Scientist: The target is the T2SS substrate NttA domain-containing protein from Thalassolituus: MKLPLSFIFLTALSSFSSAFEVGRDEWTNAMTTALPNAFCQPQQFFRQCFDISEAQCMETATQTTRQCLQQFSAQFPQVFQQPADGSYWGTQVGQCAGEAYQTTLSKQFKNTAKCNDVNQWM

The starting design is a 66-residue minibinder: QEEEEDDDDDLEILKEQIEQDIKKFFKLFYKAMAIYRKNNPGGDGDESIEERLRKIFKILLQLMQQ

Modelled complex:
């Protein structure tokens, strides 16, 4: 009997709701690399709207990411219950790192029409 | 040791979860920018870019609490 229950296949793909667990240190180490790379993608607001090199973007984003991870680390659960814990703490760290990034680089902001038009960044 | 292959599978799952965690932040950040624009269609006169971005991050914080 074949199961035309592609729904079972789709519910198996809902592994985002599985009991997947990741240790605090593993999550933190992965974020240390992945978040700066995301900030500095060529099409990102944080990359295009500050008059800096790619290397400066990565240096600043890495510094602010590490600072914000340290800031929250005592509050992290020792074991992240994914996807909920990563969703919550990822947005907290991202907000912290992004705000620190723009504060650090505010004098390098490119005051262009593109960078002042939020519709360009959706 | 027989666990190295299981570690590779767990690493790929972690990578995918980290990508989703980061995508949620950027989705909320750009949503906050859109809300700011809707509330300030003509701009705020002499408001600095730093003050504008600070307000956008405040909107982001409000979205995160919902």

Where does it sit?

Colleague: Binder helix 1 runs from target F20 past W27 to a hydrophobic patch around F39, F45 and F46. Helix 2 follows target Q95, E99 and F109. All structures and outcomes here are model predictions, so real binding may differ. Each design is compared with the reference, the best so far, initially the starting design.

Scientist: Take F to Y at position 25 and E to Q at position 50. Binder F25 rests against target F39, T91, G94 and Q95, and E50 against S106. Any binding benefit?

Colleague: None, it's a large predicted liability. Both new residues hydrogen-bond to target backbone, at G94 and S106, but binder R37 loses its salt bridge to target D117. Burying a hydroxyl may cost more than its bond repays.

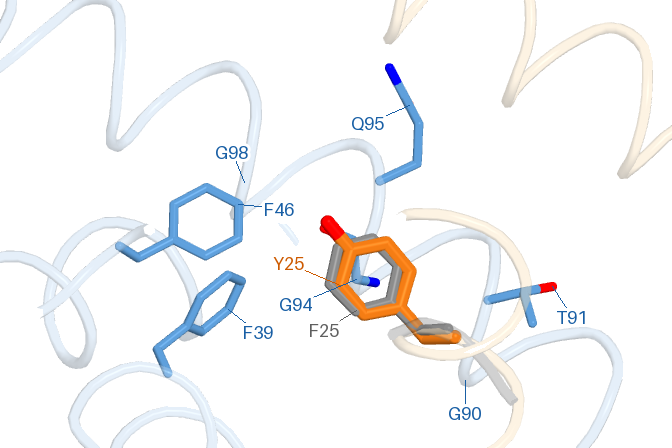
F to Y at position 25 near target F39, G94 and Q95, with the old side chain gray, the new orange and target residues blue. Dashes in these pictures mark polar contacts in a single prediction; a bond that most other predictions lack is treated as absent in the text.

Scientist: Next, I to S at position 13, F to A at 26 and Y to F at 30. I13 touches target F20, and F26 touches A38, F39, Q44 and F46. Y30 contacts F45 and W121, hydrogen-bonding to Q44 and the F45 backbone. How does this compare?

Colleague: It falls far short in predicted affinity, with no reliable placement. Removing the well-surrounded ring at 26 is a plausible cause, though it isn't isolated.

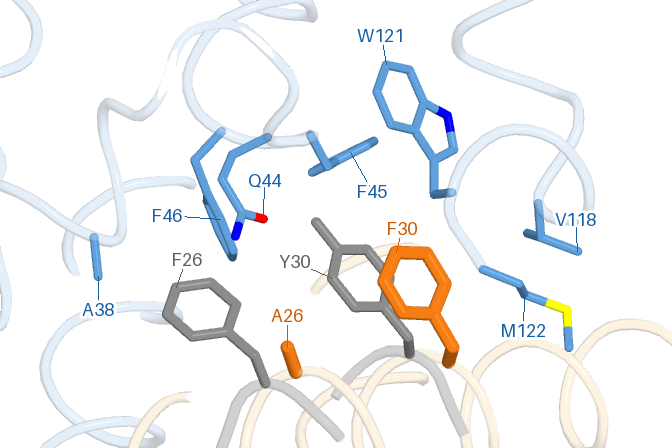
Y to F at position 30 and F to A at 26, overlaid on the earlier pose near target Q44, F45 and F46.

Scientist: Is K to R at position 24 with Y to W at 30 favourable? K24 hydrogen-bonds to target S87 and touches T91, while Y30 lies against F45 and W121.

Colleague: No, strongly unfavourable in the prediction, and the pose is uncertain. Tryptophan may be too bulky there, though arginine could contribute.

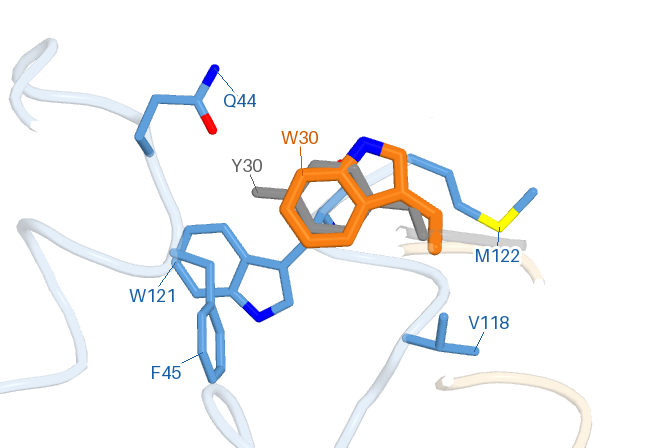
Y to W at position 30 near target F45 and W121.

Scientist: Try Y to N at position 30, replacing that same ring, and L to M at 61, which touches target Q95. Better, worse or tie?

Colleague: Much worse, as modelled. M61 still meets Q95, but N30 makes only a hydrogen bond to the W121 backbone. The lost aromatic packing probably matters.

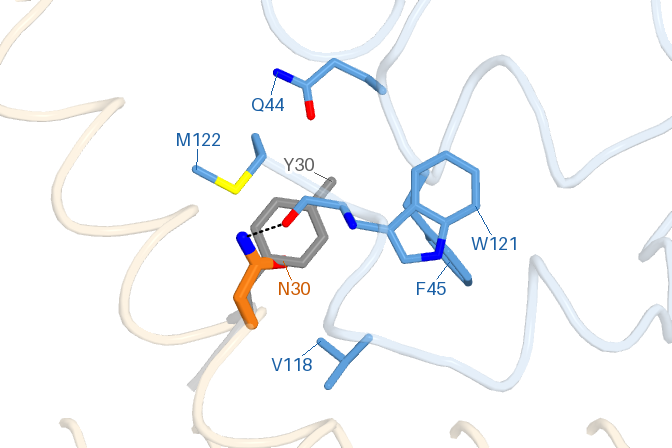
N replacing Y at position 30 near target Q44, F45 and W121.

Scientist: Any benefit from F to M at position 29 and E to T at 50? F29 contacts target F45 and F46, and E50 contacts S106.

Colleague: None, the predicted cost is large. T50 hydrogen-bonds to S106, but M29 reaches only F46, and binder R37 leaves target D117 and V118. Methionine may not span both target rings as phenylalanine does.

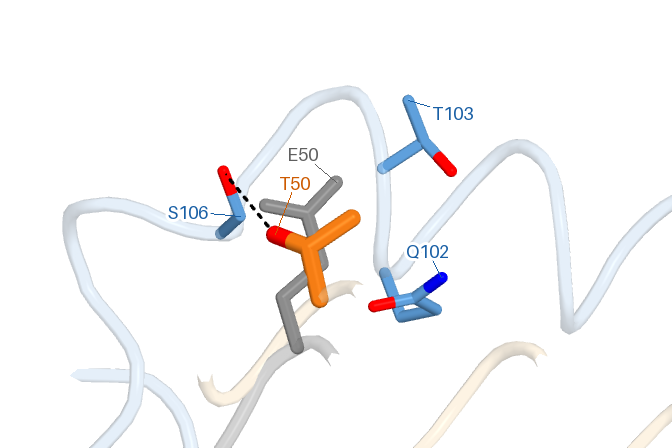
E to T at position 50 near target Q102 and S106.

Scientist: How does Y to S at position 30 with R to T at 52 compare? Y30 engages target Q44, F45 and W121, and R52 hydrogen-bonds to N116.

Colleague: Its expected affinity is far below the reference. S30 touches only target M122, and T52 has no lasting contact. Both seem too short to reach the old partners.

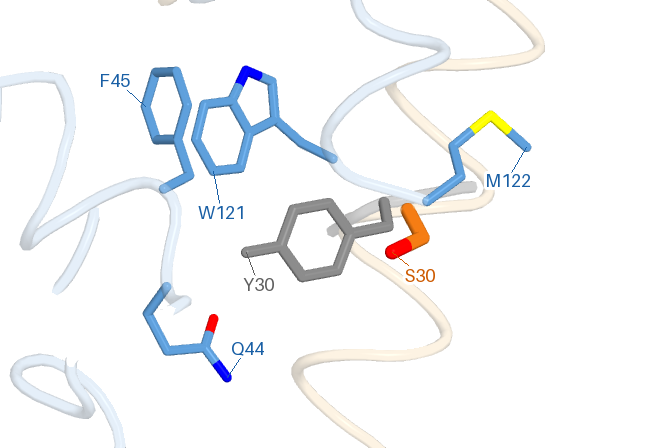
Y to S at position 30 near target F45, W121 and M122.

Scientist: Consider F to L at position 25, F to A at 26 and E to I at 50. The two rings flank target F39, and E50 meets S106. Favourable?

Colleague: No, predicted to be very unfavourable, without a dependable pose. Shrinking neighbouring rings probably leaves the hydrophobic patch poorly filled.

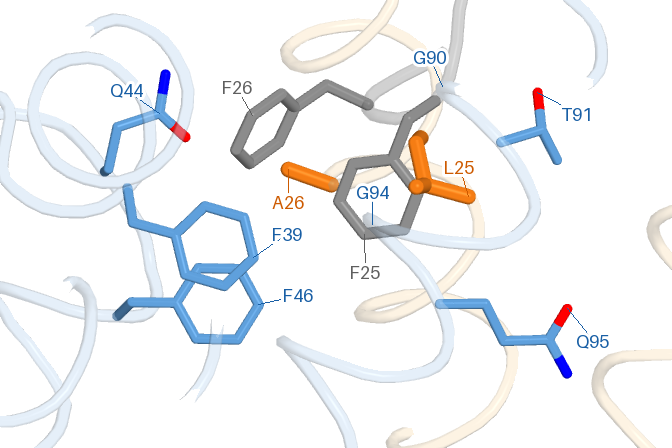
F to L at position 25 and F to A at 26 near target F39, F46 and G94.

Scientist: Now M to V at position 33, E to N at 50 and F to T at 57. M33 touches target F45, V118 and W121, E50 touches S106, and F57 covers F46, Q95, G98, E99 and Q102. Your verdict?

Colleague: Far worse by prediction, and the binder's position is unclear. Short, branched side chains at 33 and 57 may give up too much surface.

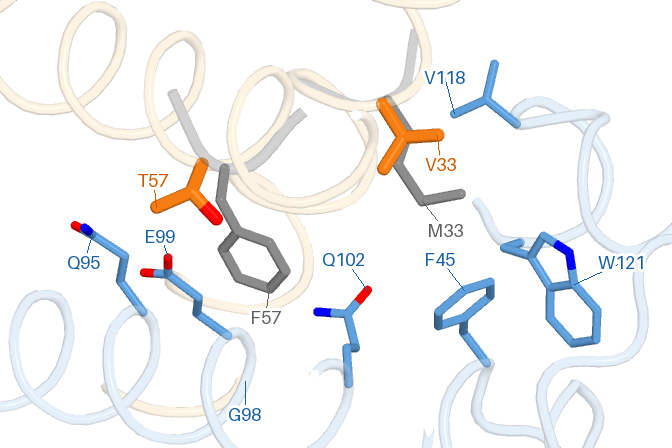
F to T at position 57 and M to V at 33 near target F45, G98 and V118.

Scientist: Any gain from F to M at position 26, F to S at 29 and E to T at 50? Those rings share target F46, and E50 sits against S106.

Colleague: None, a heavy loss is predicted, and no convincing pose emerges. Losing both rings likely undermines the aromatic cluster.

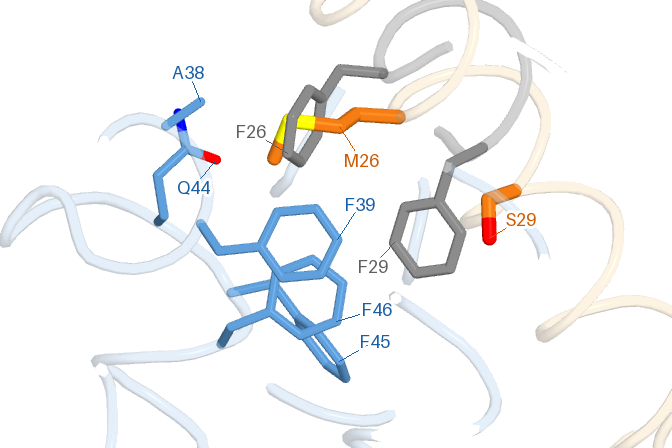
F to M at position 26 and F to S at 29 near target F39, F45 and F46.

Scientist: How does K to R at position 24 with F to I at 26 compare? K24 contacts target S87 and T91, and F26 contacts A38, F39, Q44 and F46.

Colleague: It trails the reference badly in modelled affinity. R24 keeps the S87 hydrogen bond but loses T91, and I26 retains only Q44. Isoleucine apparently cannot reach the target's rings.

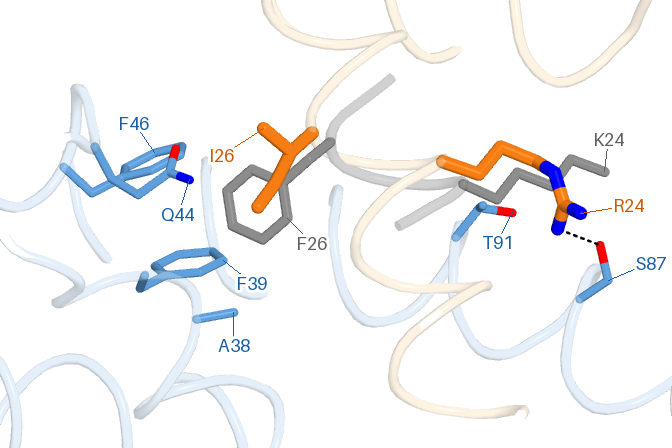
F to I at position 26 and K to R at 24 near target F39, Q44 and S87.

Scientist: Is F to L at position 29 with R to H at 52 favourable? F29 spans target F45 and F46, and R52 bonds to N116.

Colleague: No, the prediction is strongly unfavourable. L29 loses F45, H52 finds no stable partner, and binder R37 again disengages. Like methionine, leucine seems too narrow for both rings.

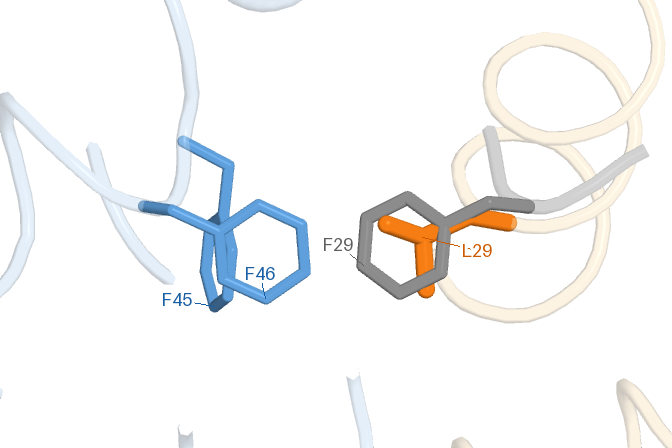
F to L at position 29 near target F45 and F46.

Scientist: Take L to F at position 53 and L to R at 61. L53 touches target F45, Q102 and F109, and L61 touches Q95. Better, worse or tie?

Colleague: Better in predicted binding, so this becomes the reference. F53 keeps the same partners, perhaps filling the space more fully. R61 keeps Q95 and adds a salt bridge to target E99. Binder E50 and R52 gain hydrogen bonds to target S106 and N111, while F57 loses F46. Either substitution could be responsible.

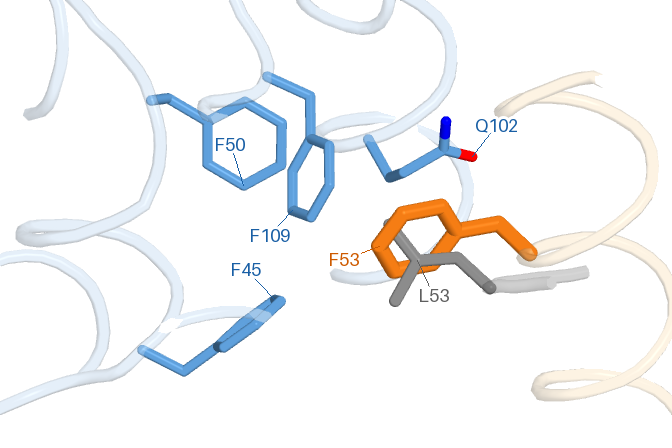
L to F at position 53 near target F45, Q102 and F109.

Scientist: Any benefit from F to E at position 57 and M to L at 64? F57 now lies on target G98 and E99, and M64 on T91, Q92 and Q95.

Colleague: None, it's a major computed setback. E57 puts a negative charge beside target E99, probably causing repulsion, and L64 keeps only Q95.

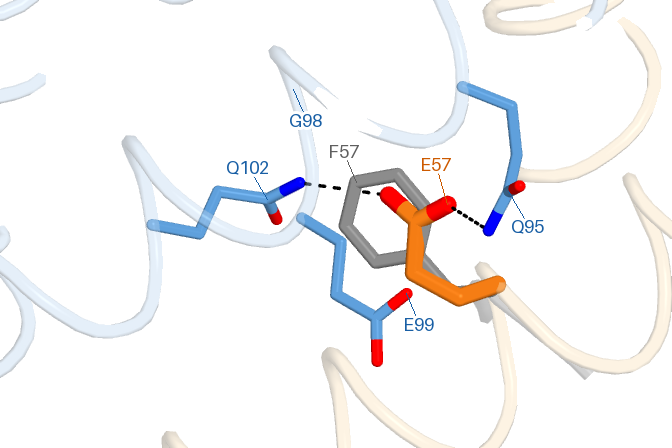
F to E at position 57 near target G98 and E99.

Scientist: How does D to Q at position 21 with R to Y at 61 compare? D21 touches target G86 and hydrogen-bonds to the S87 backbone, while R61 contacts Q95 and pairs with E99.

Colleague: It closely matches the reference in predicted affinity and isn't kept. Q21 hydrogen-bonds to target W27 and rests on G86 and S87, while Y61 only grazes Q95. The salt bridge may be dispensable, or Q21 may compensate.

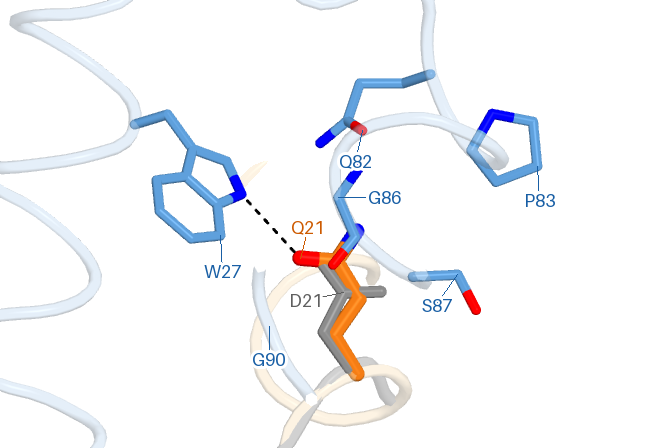
D to Q at position 21 near target W27, G86 and S87.

Scientist: Is I to K at position 13, L to F at 14 and Y to F at 30 favourable? I13 touches target F20, and L14 touches V22 and A30. Y30 still packs against F45 and W121, with its two hydrogen bonds.

Colleague: Yes, predicted favourable, and this is the new reference. K13 keeps F20, and F14 adds target E26. F30 gives up the hydrogen bonds but keeps its packing and adds M122, while binder K24 disengages. Broader packing may explain the gain, though credit can't be divided. The ring at 30 seems to matter more than its hydroxyl.

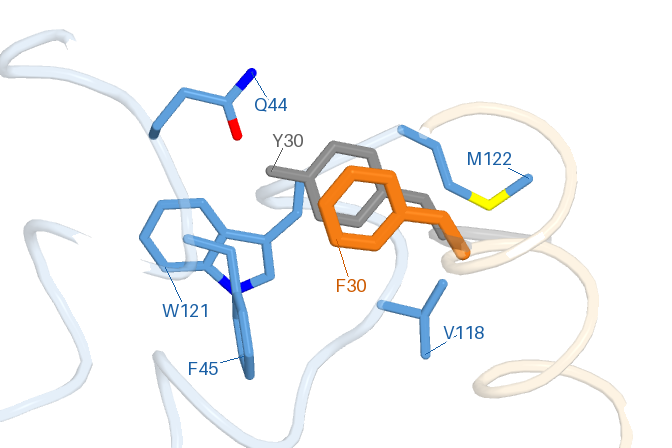
Y to F at position 30 near target F45, W121 and M122.

Scientist: Try L to I at position 28 and A to E at 34. L28 only brushes target T91, as A34 does V118. Which verdict?

Colleague: A predicted tie, so the reference stays. I28 still skims T91, and E34 skims V118 and M122. Both are probably too peripheral to matter much.

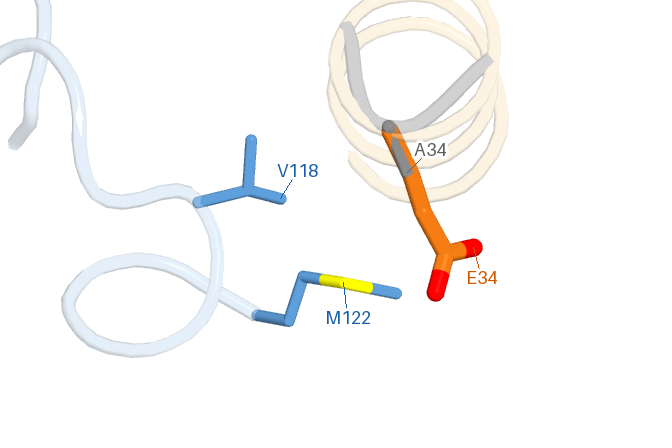
A to E at position 34 near target V118 and M122.

Scientist: Which design is best overall?

Colleague: The one carrying K13, F14, F30, F53 and R61, predicted to bind far better than the start: QEEEEDDDDDLEKFKEQIEQDIKKFFKLFFKAMAIYRKNNPGGDGDESIEERFRKIFKILRQLMQQ

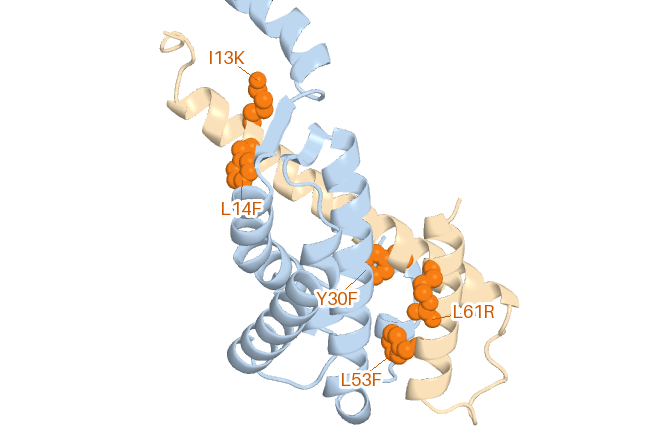
The final complex, with the target pale blue, the binder pale orange and side chains that differ from the start as orange spheres.

Scientist: So what does this target want?

Colleague: The predictions favour phenylalanines at binder positions 25, 26, 29 and 30, covering target F39, F45, F46 and W121. The best design adds rings at 14, 53 and 57, with methionines at 33 and 64. Around this core, polar side chains suit 21, near target W27, and 50, near S106, while arginine reaches N111 and N116 from 52 and E99 from 61. Positions 28 and 34 look tolerant.

Substitutions came in groups, so individual preferences are inferences. Still, the predictions argue against shrinking the core rings, tyrosine at 25, tryptophan at 30, and a negative charge at 57 beside target E99.